Side-chain changes in a minibinder against SepF

The target is cell division protein SepF from the TACK group.

Target sequence: MPLRELSDLEEIKNEIKKGNVLILRVTPLASKSIEDVKRAVNELYEFAESISGDIARLGEERVVICPPNIRIWRENRQVSNKPLPTAA

Starting binder: SNLNGIPAVAARLSAKEKRRIAREVRKIARKLGLTVDIVILERKGINPTVAVSLELPGDVIEIAPAKSAEEALRKLRSFLKEVKKEVDN

The predicted pose of the binder on its target:
């Protein structure tokens, strides 16, 4: 699912509230405005925490967002020792 | 998809099995010349779902719900071969 503009965040949050997992490609928004992608990603991290979901980066261009009761399995060999939630 | 209803006998994948899935998918992708990002999702009381993200135009993604590592690898191997065929065409 591409993230093209900040207004996409409401649809994304609604899908997560429905119990869906989303894999977002942030590249379309980043190509328009690096500040907007930073704002969007931060807002999504806060949202995931507020609903007790999970969130992590997937590669360089993607973010995975999970509803409650779904966790991202983090392998200690892939991504180690970051203080923030990331794809492991 | 709805992941509830998986029988208790279909037990969760162990950490060892999850590492094996990730290793084997990367091996297959490497042989095919494909770049992959792998995420494994866990839901309480049910088998994990493996999601594969490919670095291609069009953002091809496959989700392979499975009750065993062998089933997951079979699905993902078939998927990666189809992606390679499409990329070559």
């Amino acid at each position: 699912m591409p993230l093209r503009e900040l207004s996409d965040l409401e649809e994304i949050k609604n899908e997560i509230k429905k119990g869906n997992v989303l894999i977002l490609r942030v590249t379309p928004l980043a190509s328009k405005s690096i500040e907007d992608v930073k704002r969007a990603v931060n807002e999504l991290y806060e949202f995931a925490e507020s609903i007790s979901g999970d969130i992590a980066r997937l590669g360089e261009e993607r973010v995975v967002i999970c509803p409650p009761n779904i966790r991202i399995w983090r392998e200690n060999r892939q991504v180690s020792n970051k203080p923030l939630p990331t794809a492991a | 998809s709805n992941l509830n209803g998986i029988p208790a006998v279909a037990a969760r994948l162990s950490a060892k099995e999850k590492r094996r899935i990730a290793r084997e998918v990367r091996k297959i992708a490497r042989k095919l010349g494909l770049t992959v990002d792998i995420v494994i999702l866990e839901r309480k009381g049910i088998n994990p779902t493996v999601a594969v993200s490919l670095e291609l135009p069009g953002d091809v993604i496959e989700i392979a719900p499975a009750k065993s590592a062998e089933e997951a690898l079979r699905k993902l191997r078939s998927f990666l071969k189809e992606v390679k065929k499409e990329v070559d065409n």

All structures and binding outcomes described here come from computation, and none has been measured.

1. If we change binder threonine 49 to glutamine, does the design lose grip on the target? Prediction: No, its grip stays about the same. Neither side chain makes steady contact with the target from this loop, which probably explains the indifference. The starting design remains the parent, the best design so far, on which the next step builds.

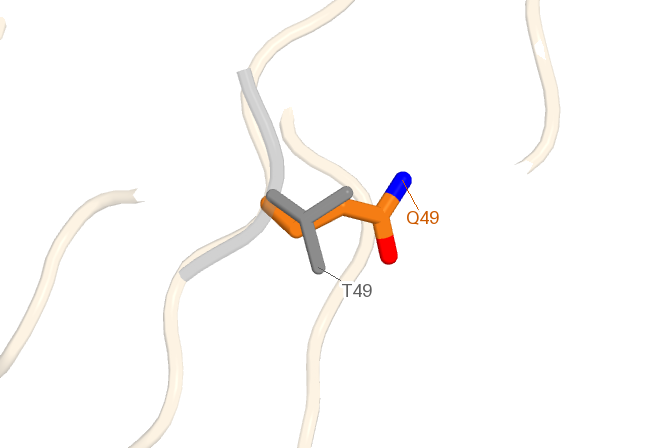
Threonine 49 to glutamine, with no target residue near enough to draw; close-ups show old side chains in gray, new ones in orange and target residues in blue. These views use one predicted model apiece and draw its polar contacts as dashes; the description keeps to bonds found in a majority of the models.

2. Consider binder lysine 18 to alanine, arginine 19 to glutamate and aspartate 59 to glutamate. Do they raise, lower or preserve binding? Prediction: They lower it, so the parent stays. In the parent, Lys18 and Arg19 of the first helix rest against target Trp73, while Asp59 in the third strand forms salt bridges with target Arg25 and Arg62. The variant cannot be placed reliably, and either patch could be responsible.

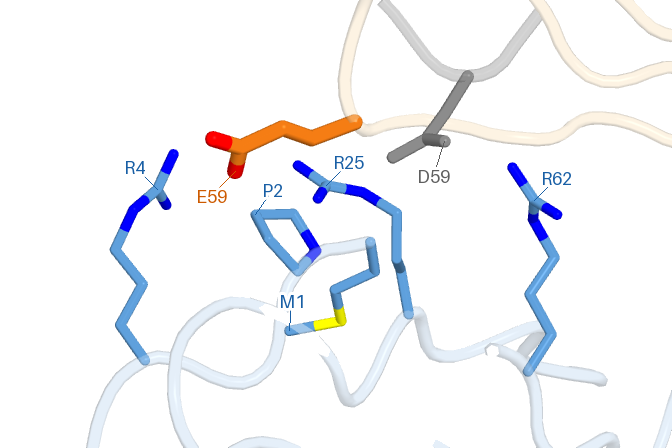
Aspartate 59 to glutamate, laid onto the parent's pose, with target Arg4, Arg25 and Arg62.

3. Does changing binder aspartate 37 to tyrosine give a variant that outperforms the parent? Prediction: No, binding is on par, and the change is dropped. Both side chains lie against target Leu58 and Gly59 from the binder's first strand. The aromatic ring seems to fit without finding a new partner.

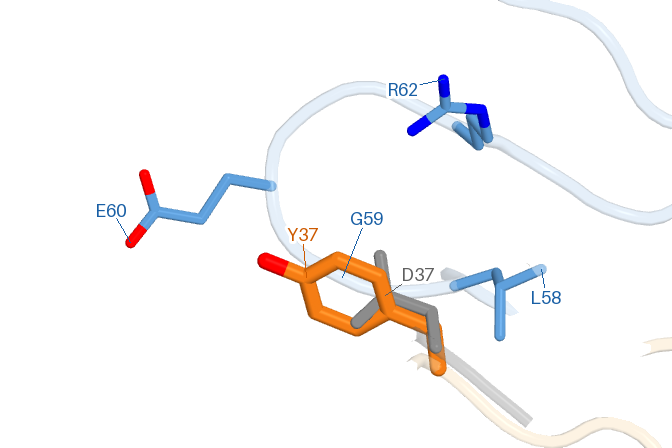
Aspartate 37 to tyrosine, with target Leu58, Gly59, Glu60 and Arg62.

4. What do binder serine 53 to glutamate and isoleucine 61 to methionine do to affinity? Prediction: Nothing discernible, and neither is kept. In the second strand, Glu53 still touches target Leu58 and replaces serine's hydrogen bond to target Arg62 with a salt bridge. In the third, Met61 gives up isoleucine's contact with target Ile23, and some nearby packing also goes. Gains and losses may cancel.

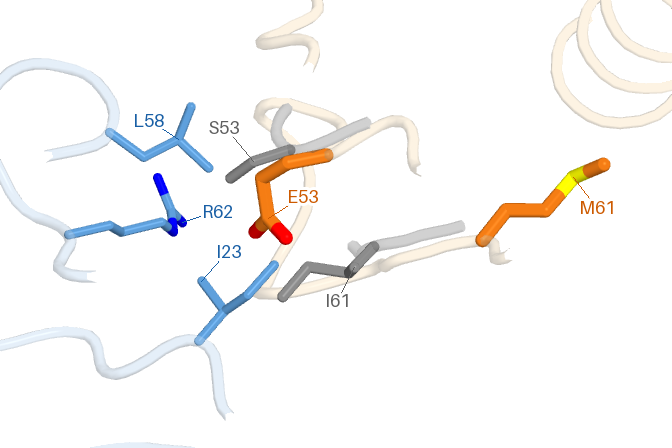
Serine 53 to glutamate and isoleucine 61 to methionine, with target Ile23, Leu58 and Arg62.

5. Would binder valine 39 to threonine and glutamate 42 to leucine disrupt binding? Prediction: Yes, binding suffers, and the parent stands. In the parent's first strand, Val39 meets target Leu58 and Val64, while Glu42 holds target Arg71 by a backbone hydrogen bond and a salt bridge. The variant's placement is uncertain. A hydroxyl in a hydrophobic patch or the missing charge could each be costly.

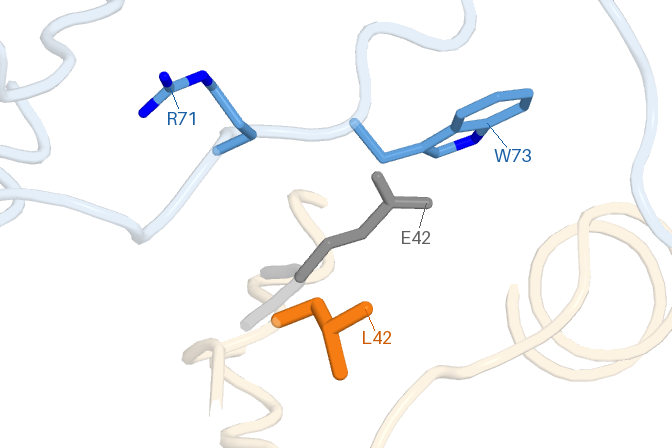
Glutamate 42 to leucine, with target Arg71 and Trp73.

6. With aspartate 37 to glutamate and isoleucine 40 to leucine, would the binder lose grip? Prediction: No, its grip is much the same, and neither change carries forward. Glu37 keeps target Leu58 but leaves Gly59. Binder Leu40, also in the first strand, retains both packing and a backbone hydrogen bond with target Trp73, so a similar hydrophobic side chain appears to serve.

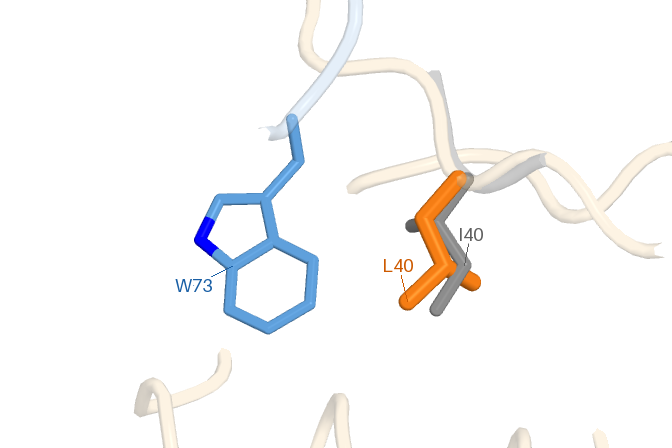
Isoleucine 40 to leucine, with target Trp73.

7. Take binder glutamate 42 to lysine alone. Does it raise, lower or preserve binding? Prediction: It lowers it, so glutamate stays. No dependable model of this complex emerges. The likely cause is that a positive side chain replaces the negative partner of target Arg71.

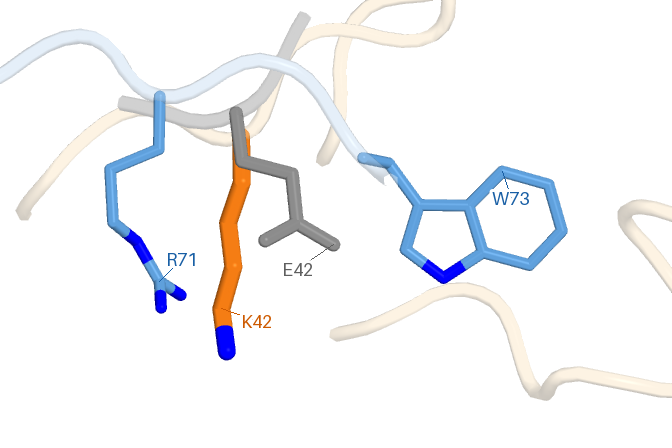
Glutamate 42 to lysine, laid onto the parent's pose, with target Arg71 and Trp73.

8. Does a binder with serine 53 to isoleucine and valine 60 to isoleucine outperform the parent? Prediction: Yes, by a wide margin, and it becomes the parent. Ile53 trades serine's contacts with target Leu58 and Arg62 for packing against target Ile23, while binder Glu55 takes up both former partners. Position 60, in the third strand, has no steady target contact either way. Burying hydrophobic surface at 53 is a plausible explanation, though the changes are not tested separately.

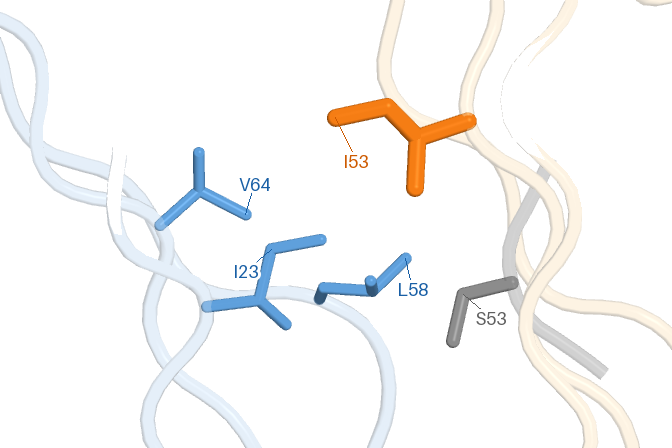
Serine 53 to isoleucine, the old binder laid onto the new pose, with target Ile23, Leu58 and Val64.

9. How does binder leucine 41 to glycine affect affinity? Prediction: Affinity falls sharply, and leucine is retained. From the first strand, Leu41 nestles among target Val21, Ile70 and Ile72. The variant has no trustworthy placement, but glycine presumably leaves that hydrophobic patch unfilled and makes the strand more flexible.

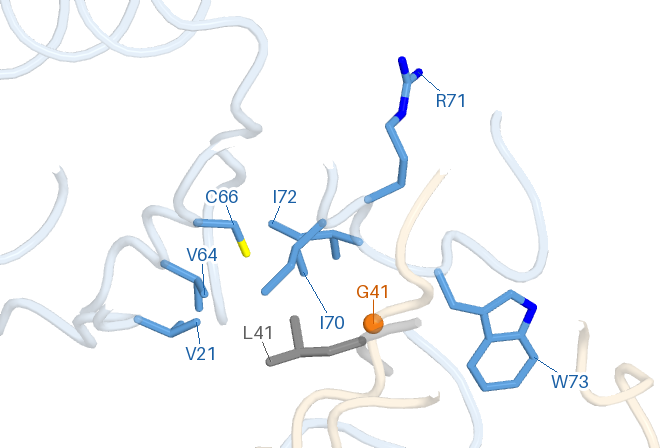
Leucine 41 to glycine, with target Val21, Cys66, Ile70 and Ile72.

10. Would binder valine 39 to tryptophan disrupt binding? Prediction: Yes, severely, so valine stays. Trp39 still touches target Leu58, but other contacts shift: binder Asp37 leaves target Gly59, and binder Asp59 approaches the like charge of target Glu61. The bulky ring may push the interface out of its fit.

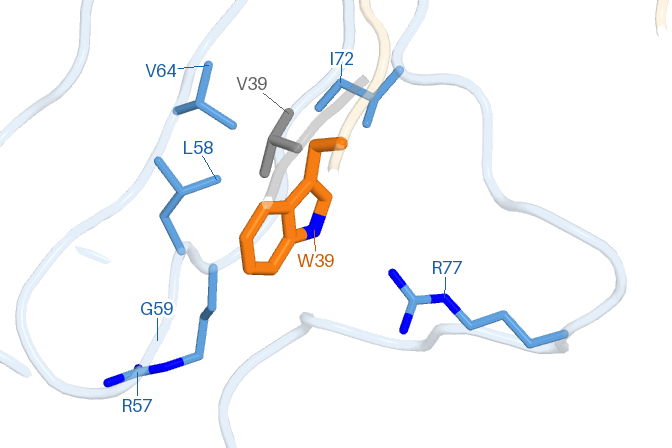
Valine 39 to tryptophan, with target Leu58, Gly59, Val64 and Ile72.

11. If we change binder arginine 43 to proline and proline 65 to glutamine, does the grip loosen? Prediction: No, it tightens, giving a new parent. Position 43 in the first strand only grazes target Asn69 and Ile70 before and after, and position 65 in the third has no steady contact. Binder Leu41 gains target Cys66. Proline might steady the backbone, but the contacts do not settle the cause.

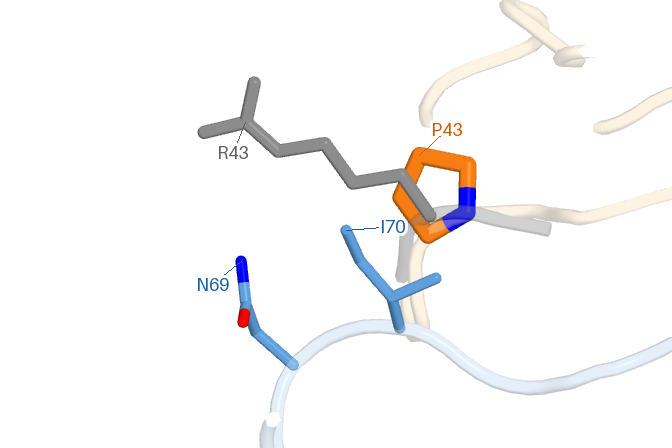
Arginine 43 to proline, with target Asn69 and Ile70.

12. Consider binder isoleucine 53 to alanine with arginine 77 to lysine. Is binding raised, lowered or preserved? Prediction: It is greatly lowered, and both are discarded. Ala53 touches target Leu58 instead of Ile23, while binder position 77, in the second helix, makes no steady contact in either form. Together with step 8, this suggests that 53 needs enough hydrophobic bulk to reach target Ile23.

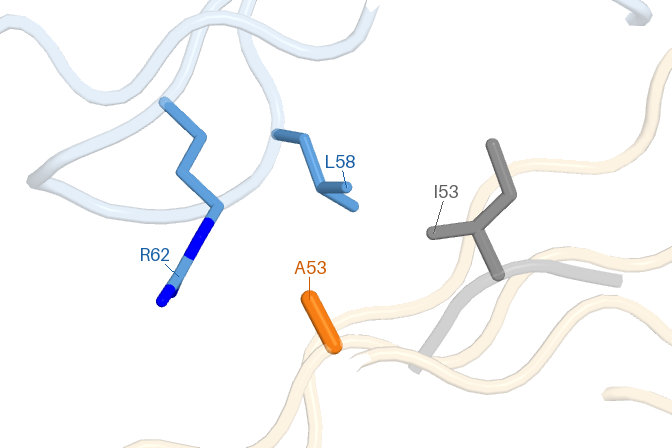
Isoleucine 53 to alanine, the old binder laid onto the new pose, with target Leu58 and Arg62.

13. Does binder glutamate 42 to lysine, made in the present parent, outperform that parent? Prediction: No, it falls far short and is dropped. Lys42 keeps the backbone hydrogen bond and packing with target Arg71 but loses the salt bridge, and binder Lys44 now brings positive charge near that arginine. Since the backbone pairing survives, charge is the probable cause.

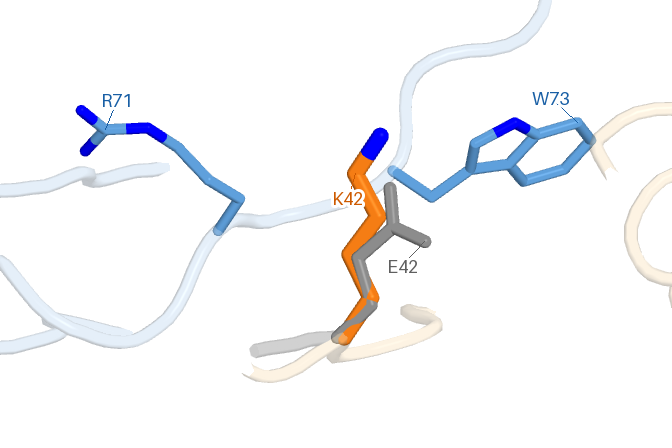
Glutamate 42 to lysine, with target Arg71 and Trp73.

14. What happens to affinity with binder valine 50 to isoleucine, alanine 51 to arginine and isoleucine 61 to valine? Prediction: It increases, and all three carry forward. In the second strand, position 50 remains without steady contact, while Arg51 now brushes target Val21 and Ile70. Binder Val61 lies against target Arg62, as isoleucine does in the parent. These small differences do not clearly explain the gain.

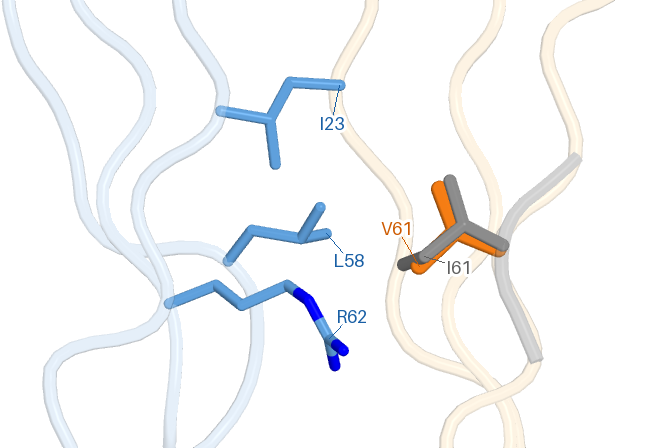
Isoleucine 61 to valine, with target Ile23, Leu58 and Arg62.

15. Would binder proline 57 to glutamate disrupt binding? Prediction: No, it enhances binding, and the variant becomes the parent. Neither residue steadily touches the target from this loop. However, the backbones of binder Gly58 and Asp59 now hydrogen-bond to target Arg62, replacing Asp59's salt bridge, and binder Ile53 gains target Val64. Removing proline's constraint may let the loop settle more favorably.

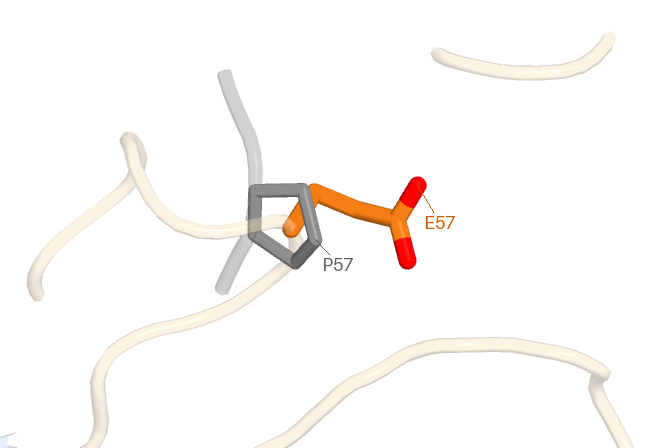
Proline 57 to glutamate, with no target residue near enough to draw.

16. With lysine 18 to histidine, arginine 19 to serine and isoleucine 40 to tyrosine, would the binder lose grip? Prediction: Yes, a great deal, so the parent stays. Its Lys18 and Ile40 both press on target Trp73, and its Arg19 forms a salt bridge with target Glu75. How the variant sits is unclear. Crowding at the tryptophan or loss of the charge pair could contribute.

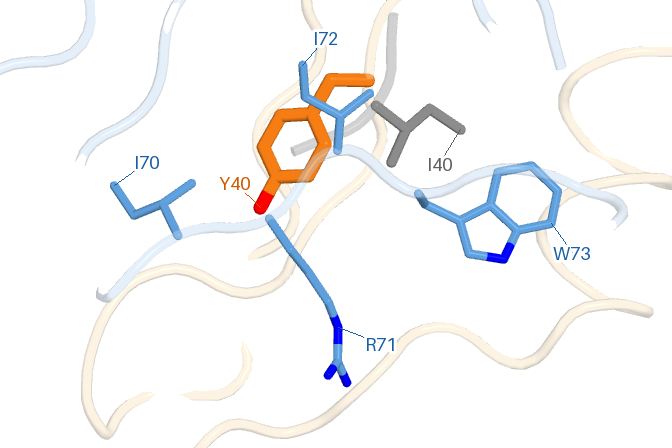
Isoleucine 40 to tyrosine, laid onto the parent's pose, with target Ile70, Arg71, Ile72 and Trp73.

17. Take binder lysine 44 to glutamate and arginine 51 to glycine. Do they raise, lower or preserve binding? Prediction: They lower it, and neither is kept. In its loop, Glu44 preserves the backbone pairing with target Asn69 but loses lysine's hydrogen bonds to the backbones of target Ser52 and Pro68, bonds a carboxylate cannot donate. Binder Gly51 loses arginine's faint contacts and may loosen its strand, so either change could matter.

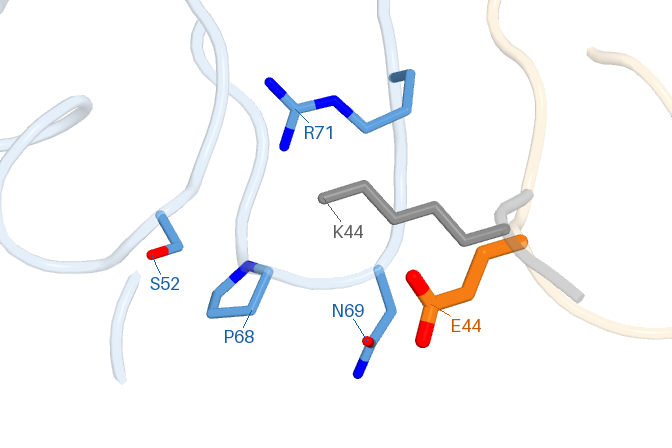
Lysine 44 to glutamate, with target Ser52, Pro68, Asn69 and Arg71.

18. Does a binder with alanine 15 to serine outperform the parent? Prediction: No, the two are on par, and alanine stays. Both side chains only skim target Trp73 from the binder's first helix, so the added hydroxyl probably has little to act on.

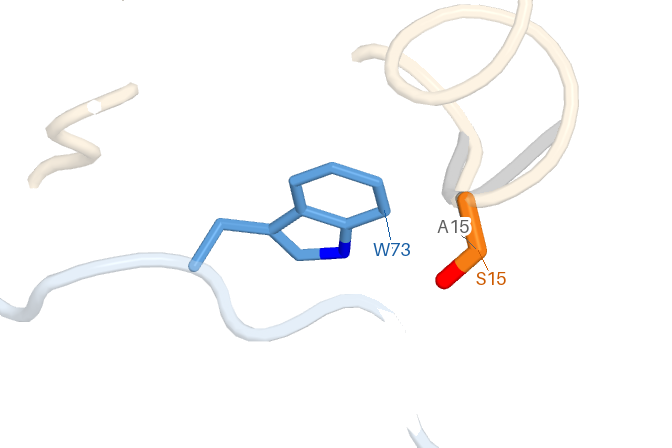
Alanine 15 to serine, with target Trp73.

The best design is that of step 15, which also carries the changes of steps 8, 11 and 14. It is predicted to bind far better than the start, through a confidently modelled interface.

Final binder: SNLNGIPAVAARLSAKEKRRIAREVRKIARKLGLTVDIVILEPKGINPTIRVILELEGDIVEIAQAKSAEEALRKLRSFLKEVKKEVDN

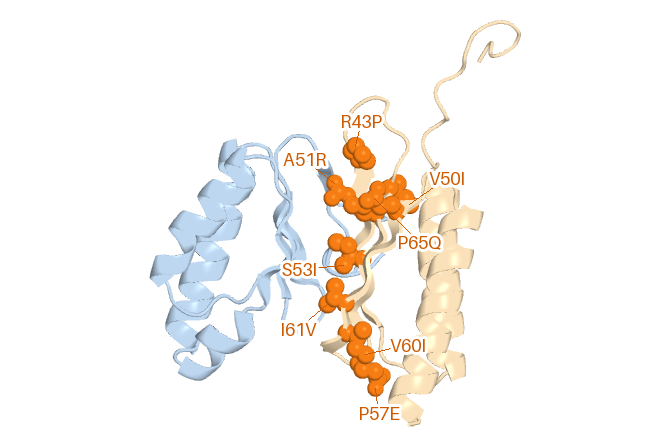
The final complex, with the target in pale blue, the binder in pale orange and side chains that differ from the start as orange spheres.

What, then, does this target want? The predictions favor a binder whose backbone at positions 40, 42 and 44 pairs with target Trp73, Arg71 and Asn69. They favor medium-sized hydrophobic side chains alongside: binder Val39 on target Leu58, binder Leu41 among target Val21, Cys66, Ile70 and Ile72, and probably binder Ile53 on target Ile23 and Val64.

The clearest charge preference is binder Glu42 opposite target Arg71. Grouped changes suggest also keeping binder Lys18 and Ile40 against target Trp73, binder Arg19 near target Glu75, and a hydrogen-bond donor at binder position 44. Binder positions 15, 37 and 49 tolerate the changes tried. The predictions argue against stripping the side chain from 41, placing a bulky ring at 39, reversing the charge at 42, keeping proline at 57 and, less certainly, shrinking 53.